A nanobody against a Sphingobacteriaceae helix-turn-helix protein

The starting design was a nanobody that sat with all three CDR loops against a helix-turn-helix protein from Sphingobacteriaceae, covering one long helix and reaching toward the C-terminal tail. Both the structures and the effects on binding described here were computed, and would need to be confirmed by experiment.

Target sequence: MNETYRKEMQRIALRIRKVREYKNFSQEYLATKIGISQNAYSKIELGYSKITLDRLFHIAKLLDVDTYELLASKRH

Starting nanobody: QVQLVESGGGLVQAEGSLRLSCLVSGDVDDLFLMGWYRQAPGKQREFVARILLNGSTNYADSVRGRFTISKDNSKKTLYLQMGSLQPEDTAVYYCRLEDYPDYWGQGTQVTVSS

Numbering runs sequentially along each chain, without an antibody scheme. In CDR1, Phe32 lay against the target's Arg15, Lys18 and Val19, while CDR2 gathered around the target's Tyr22. Binder residues Asp30 and Asp99 formed salt bridges with the target's Arg15, and Glu98 formed one with its Lys18. Each mutant was built on the baseline, the best design up to that point, and compared with it.

The first mutant had glycine in place of Asn54, which grazed the target's Glu69, and phenylalanine in place of Tyr100, which touched the target's Lys7, Gln10, Arg11 and Leu14 and hydrogen-bonded to Gln10. It was expected to be a stronger binder and became the baseline. Gly54 made a backbone hydrogen bond to Glu69, and Phe100 rested on Leu14. Glycine may have let CDR2 settle closer, though either mutation could have been responsible.

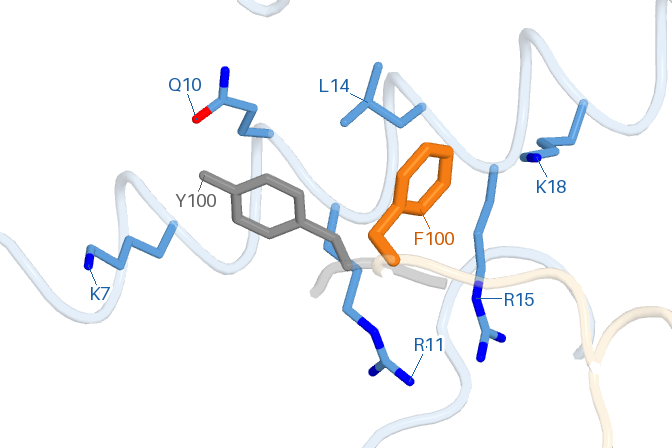
Phenylalanine in place of Tyr100 near target Gln10, Arg11 and Leu14, with the old side chain gray, the new one orange and target residues blue. The close-ups each come from a single predicted structure, whose polar contacts are dashed; the description keeps to bonds found in a majority of the models.

Next came leucine in place of Asp30, a partner of the target's Arg15, and tyrosine in place of Phe32, which lay on the target's Arg15, Lys18 and Val19. The pair was predicted to weaken binding greatly and was dropped. No reliable complex emerged. Losing a salt bridge or pushing a hydroxyl into a snug site could each have hurt.

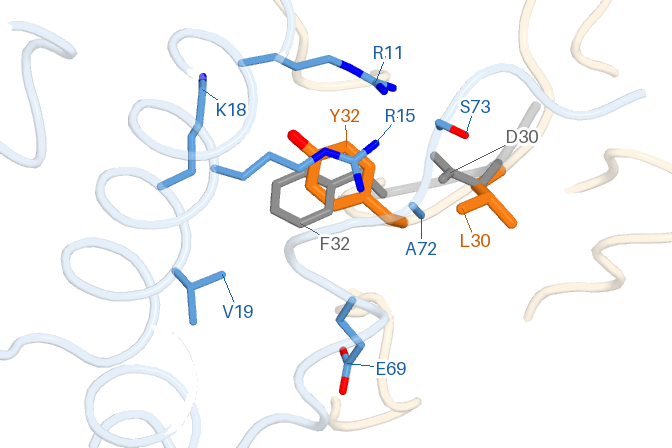
Leucine in place of Asp30 and tyrosine in place of Phe32, overlaid on the baseline pose near target Arg15, Lys18 and Val19.

Another mutant had glutamine in place of Leu52, which touched the target's Val19 and Tyr22, and proline in place of Glu98, which paired with the target's Lys18. It was expected to be a weaker binder and was set aside. Its placement was uncertain, but glutamine brought polarity to a hydrophobic patch, while proline removed a charge and constrained CDR3.

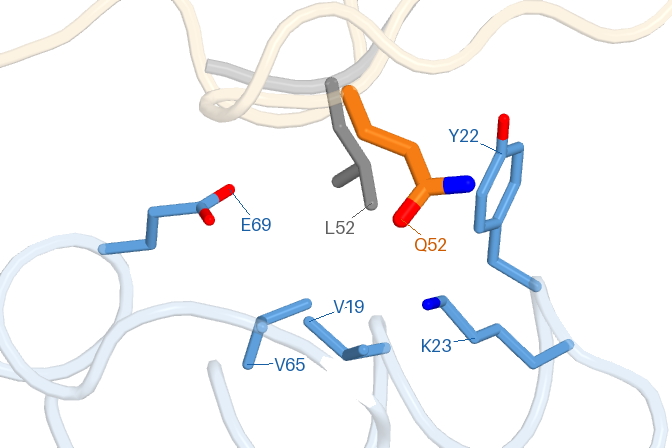
Glutamine in place of Leu52, overlaid on the baseline pose near target Val19 and Tyr22.

Leucine in place of Phe32, the ring over the target's Arg15, Lys18 and Val19, was combined with alanine in place of Gly54, whose backbone bonded to the target's Glu69. Binding was predicted to weaken sharply, so neither was kept. The model gave no dependable arrangement; leucine may have underfilled its site, or alanine crowded the loop.

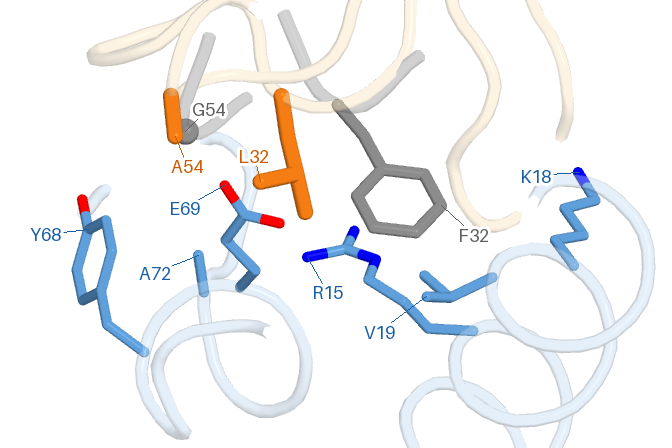
Leucine in place of Phe32 and alanine in place of Gly54, with target Arg15, Val19 and Glu69.

Both binder aspartates paired with the target's Arg15 were then changed, with glutamate in place of Asp30 and glycine in place of Asp99. This mutant was expected to be a much weaker binder and was discarded. It could not be placed with confidence. One charge was gone and the other sat on a longer side chain, possibly leaving Arg15 poorly matched.

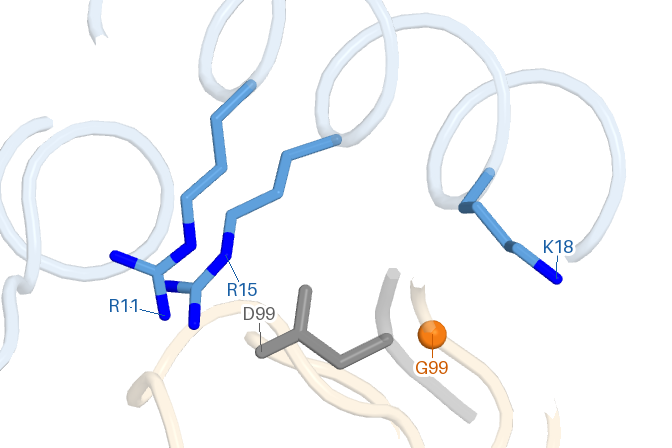
Glycine in place of Asp99, overlaid on the baseline pose near target Arg11 and Arg15.

Glutamate in place of Phe32, on the target's Arg15, Lys18 and Val19, came with glycine in place of Thr57, which only brushed the target's Tyr22. Together they were predicted to weaken binding severely, and the baseline stood. No clear binding mode was found. Despite the positive charges nearby, a carboxylate was probably a poor substitute for a ring covering valine and two long side chains.

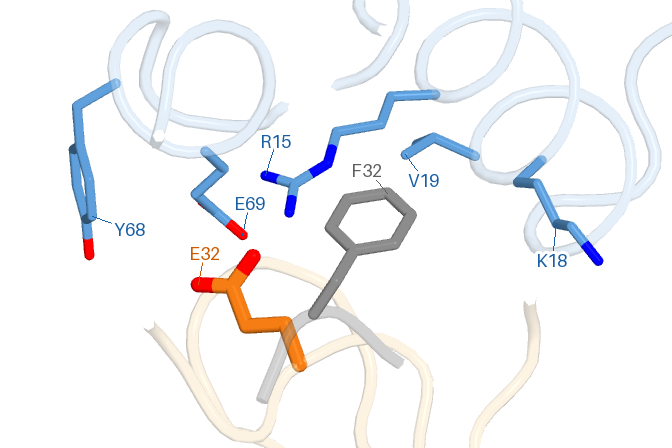
Glutamate in place of Phe32, overlaid on the baseline pose near target Arg15, Lys18 and Val19.

Alanine in place of Asp99, on its own, removed a salt-bridge partner of the target's Arg15. The mutation was predicted to weaken binding and was not retained. The complex became uncertain, suggesting that this carboxylate helped anchor CDR3 even with the binder's Asp30 still present.

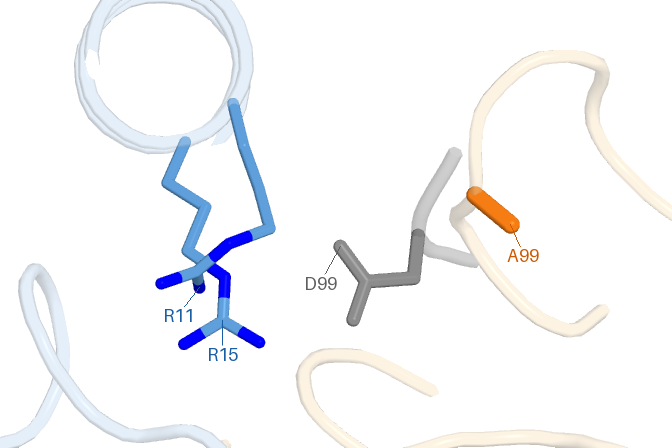
Alanine in place of Asp99, beside target Arg11 and Arg15.

The next mutant had isoleucine in place of Leu33, which touched the target's Tyr22, and phenylalanine in place of Leu52, which touched the target's Val19 and Tyr22. It was expected to be a stronger binder, and both mutations entered the baseline. Each residue kept its predecessor's partners, and the binder's Glu98 gained packing and a hydrogen bond with Tyr22, although Ser56 lost its backbone bond there. The new shapes plausibly fitted this hydrophobic patch more closely.

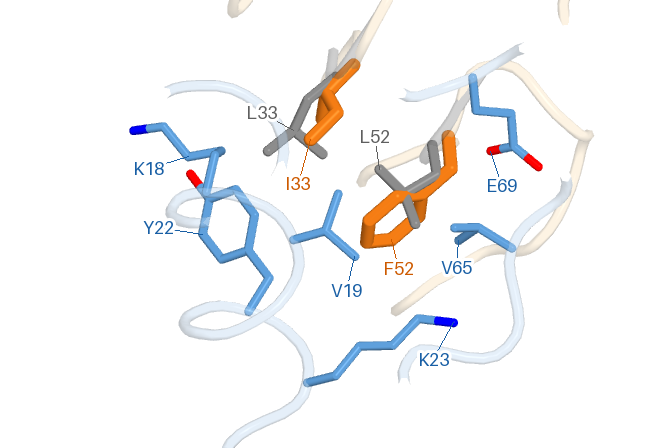
Isoleucine in place of Leu33 and phenylalanine in place of Leu52, with target Val19 and Tyr22.

Tyrosine in place of Leu53, which rested on the target's Tyr68 and Glu69, was paired with lysine in place of Gly54, the backbone partner of that glutamate. The prediction was a far weaker binder, and both were dropped. No trustworthy structure resulted. Two enlarged neighbors may have crowded CDR2, whatever attraction lysine offered Glu69.

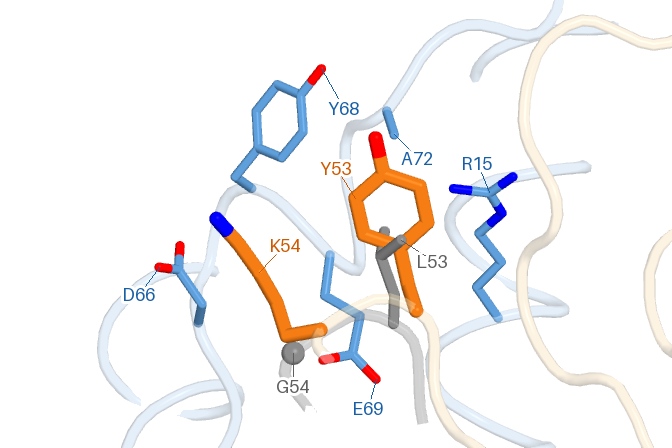
Tyrosine in place of Leu53 and lysine in place of Gly54, near target Tyr68 and Glu69.

Another mutant carried tyrosine in place of Asp29, which touched the target's Lys74, and aspartate in place of Glu98, which bonded to the target's Lys18 and Tyr22. These mutations were predicted to weaken binding greatly and were left behind. With no settled complex to inspect, the cause was unclear: aspartate may have been too short to reach both partners, or tyrosine ill suited to the basic tail.

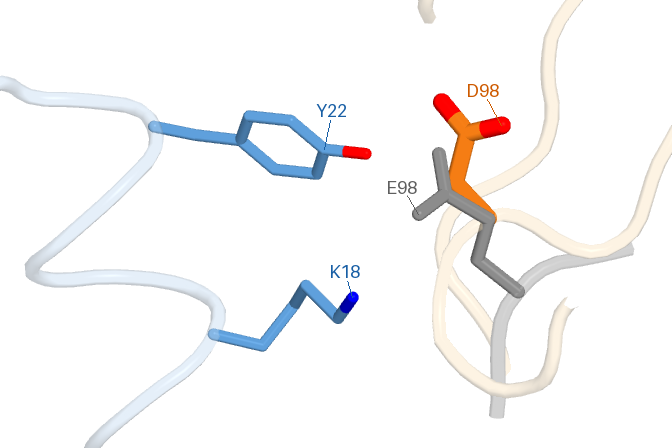
Aspartate in place of Glu98, overlaid on the baseline pose near target Lys18 and Tyr22.

Histidine in place of Gly54 put a side chain where only backbone had bonded to the target's Glu69. This mutant was expected to be a weaker binder, so glycine stayed. His54 kept that bond and added packing and another hydrogen bond to Glu69, but the binder's Phe52 lost the target's Val19, and Leu53 lost the target's Tyr68. The extra bulk apparently displaced more valuable hydrophobic contacts.

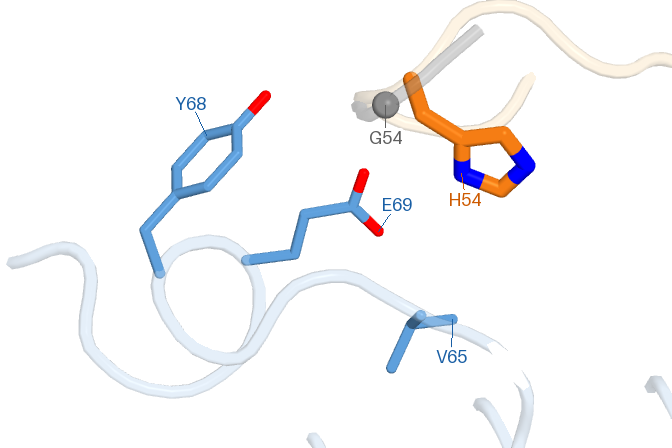
Histidine in place of Gly54, with target Val65, Tyr68 and Glu69.

Arginine in place of Gly54, again at the target's Glu69, came with tyrosine in place of Phe100, which by then lay on the target's Leu14, Arg15 and Lys18. The combination was predicted to weaken binding and was rejected. Arg54 formed salt bridges with the target's Asp66 and Glu69, and Tyr100 shifted toward its Gln10 and Arg11. However, the binder's Phe32 and Phe52 both lost the target's Val19, which may have outweighed the new charge pairs.

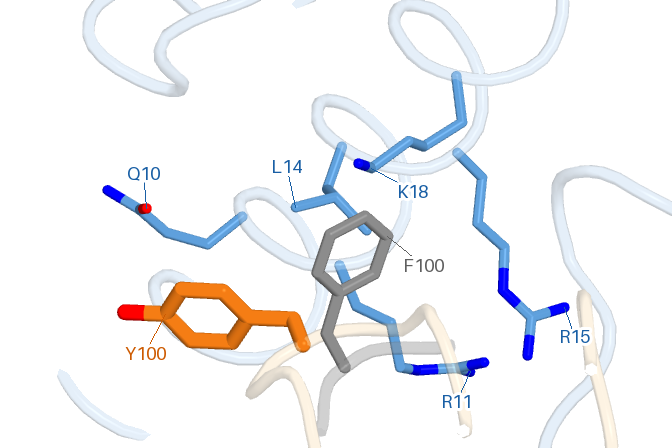
Tyrosine in place of Phe100, among target Gln10, Arg11, Leu14, Arg15 and Lys18.

Histidine in place of Asp30, which paired with the target's Arg15, was tried with phenylalanine in place of Leu53, on the target's Tyr68 and Glu69. The mutant was expected to be a stronger binder and took over as the baseline. Phe53 kept the same partners. His30 gave up the salt bridge to lie against the target's Tyr68, Glu69, Ala72 and Lys74, hydrogen-bonding to the Glu69 backbone, while the binder's Asp29 bonded to the backbone of the target's Lys74 and His76. A closer hold on the tail was a plausible source of the gain.

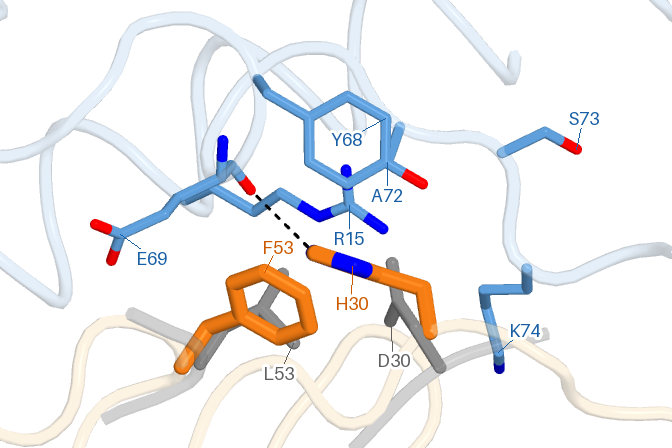
Histidine in place of Asp30 and phenylalanine in place of Leu53, with target Arg15, Tyr68, Glu69, Ala72 and Lys74.

Phenylalanine in place of Ser56 changed a residue that scarcely reached the target's Lys23. This single mutation was predicted to strengthen binding greatly and was carried forward. The ring lay against Lys23, probably covering the hydrocarbon stretch of the lysine that serine was too small to shield.

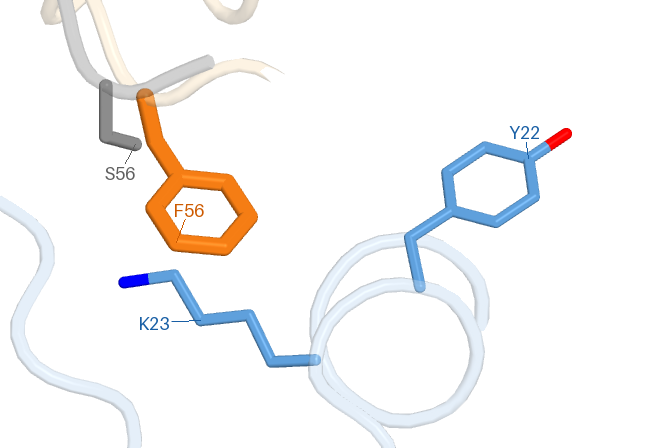
Phenylalanine in place of Ser56, beside target Tyr22 and Lys23.

In CDR3, aspartate in place of Phe100, which touched the target's Arg11, Leu14, Arg15 and Lys18, was joined by aspartate in place of Pro101, which had no consistent contact. The result was expected to be a stronger binder and became the baseline. Asp100 formed salt bridges with the target's Arg11 and Lys74, and Asp101 with Lys74 too. Matching these positive charges seemed to repay the loss of aromatic packing.

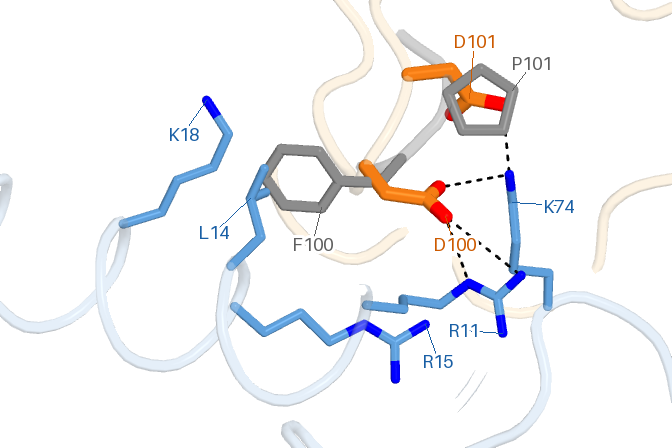
Aspartate in place of both Phe100 and Pro101, with target Arg11, Arg15 and Lys74.

Tyrosine in place of Val28, which grazed the target's Lys74, accompanied aspartate in place of Phe52, now nestled among the target's Val19, Tyr22, Lys23 and Val65. Binding was predicted to weaken sharply, and neither was adopted. The binder had no well-defined position. Burying a charge between two valines was the likelier problem, though the mutations were not separated.

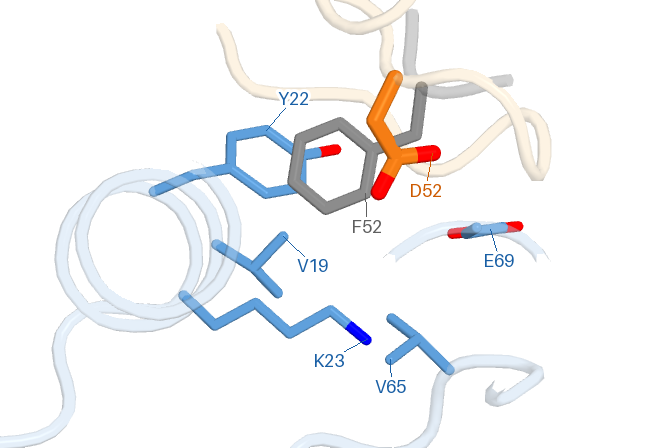
Aspartate in place of Phe52, among target Val19, Tyr22, Lys23 and Val65.

A further mutant had serine in place of Phe32, which contacted the target's Arg15, Lys18, Val19 and Glu69, and aspartate in place of Asn58, at the edge of the target's Tyr22. It was expected to be a much weaker binder and was discarded. Its docking was unreliable, perhaps because serine left a cavity in the middle of the interface.

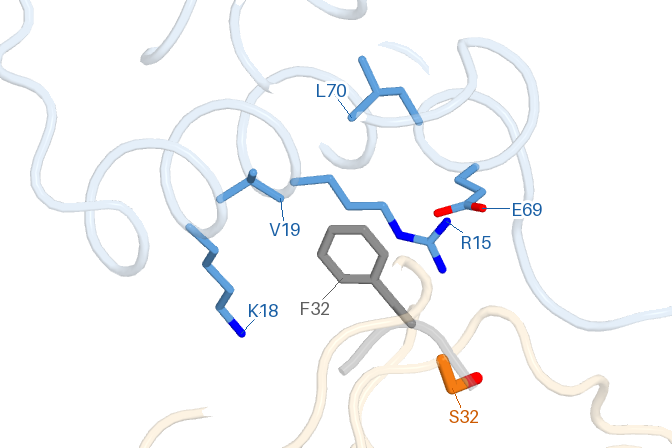
Serine in place of Phe32, with target Arg15, Lys18, Val19 and Glu69.

Valine in place of Asp29, which held the target's tail from Lys74 to His76, came with methionine in place of Asp101, a salt-bridge partner of Lys74. The pair was predicted to weaken binding greatly, leaving the baseline unchanged. Val29 only skimmed the target's Ser73 and Lys74, and Met101 found no lasting partner. The binder's Asp27 also lost its salt bridge to the target's Arg75, and His30 lost the target's Glu69. Removing two acids appeared to release the basic tail.

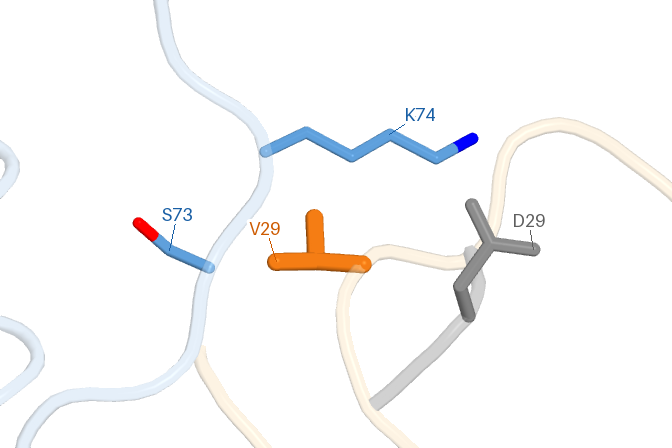
Valine in place of Asp29 near target Ser73 and Lys74, with the baseline binder overlaid on the mutant's pose.

Tryptophan in place of Asp29, on the target's tail, was combined with threonine in place of His30, which touched the target's Glu69, Ala72 and Lys74. This mutant was expected to be a far weaker binder and was not kept. Trp29 lay on Lys74, and Thr30 touched Ala72 and hydrogen-bonded to the target's Arg15. These contacts probably could not replace the lost bonds to the target backbone or the broken salt bridge from the binder's Asp27 to the target's Arg75.

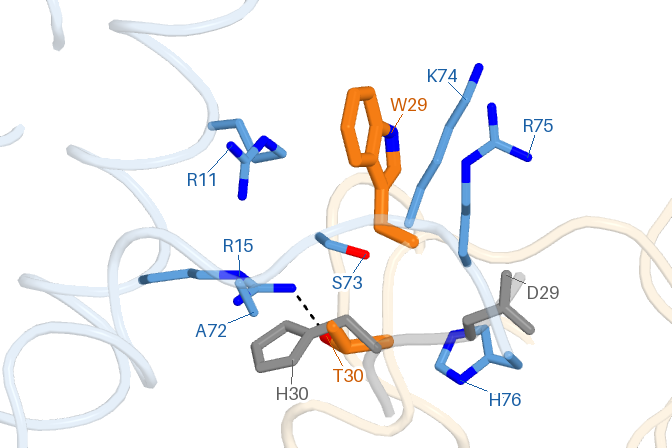
Tryptophan in place of Asp29 and threonine in place of His30, with target Arg15, Ala72, Lys74 and Arg75.

The best design overall carried the mutations His30, Ile33, Phe52, Phe53, Gly54, Phe56, Asp100 and Asp101. It had a confidently modelled interface and was expected to be a much stronger binder than the starting nanobody.

Final nanobody: QVQLVESGGGLVQAEGSLRLSCLVSGDVDHLFIMGWYRQAPGKQREFVARIFFGGFTNYADSVRGRFTISKDNSKKTLYLQMGSLQPEDTAVYYCRLEDDDDYWGQGTQVTVSS

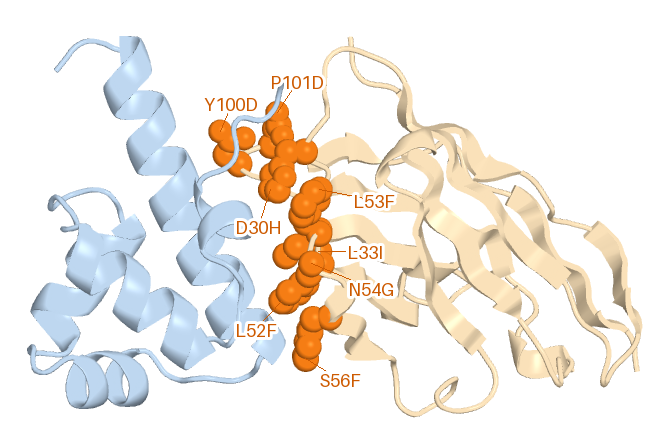
The whole final complex, with the target pale blue, the binder pale orange and side chains that differ from the start shown as orange spheres.

The predictions favored a hydrophobic center flanked by acidic side chains. In the binder, Phe32 and Phe52 covered the target's Val19, Ile33 met its Tyr22, and Phe53 lay on its Tyr68 and Glu69. Phe56, against the target's Lys23, gave the clearest gain attributable to one mutation. Binder position 54 did best as glycine, bonding to Glu69 through its backbone.

Around that center, the predictions favored binder Glu98 for the target's Lys18 and Tyr22, Asp99 for its Arg15, and aspartates at 100 and 101 for its Arg11 and Lys74. The binder's Asp27, Asp29 and His30 held the target's tail through a salt bridge and backbone hydrogen bonds. The changes to avoid were replacing Phe32, making position 52 polar, adding bulk at 54 and removing the acids at 29 or 99, although the evidence at 29, 32 and 52 came only from paired mutations. New polar contacts were not favored when they cost the packing on the target's Val19.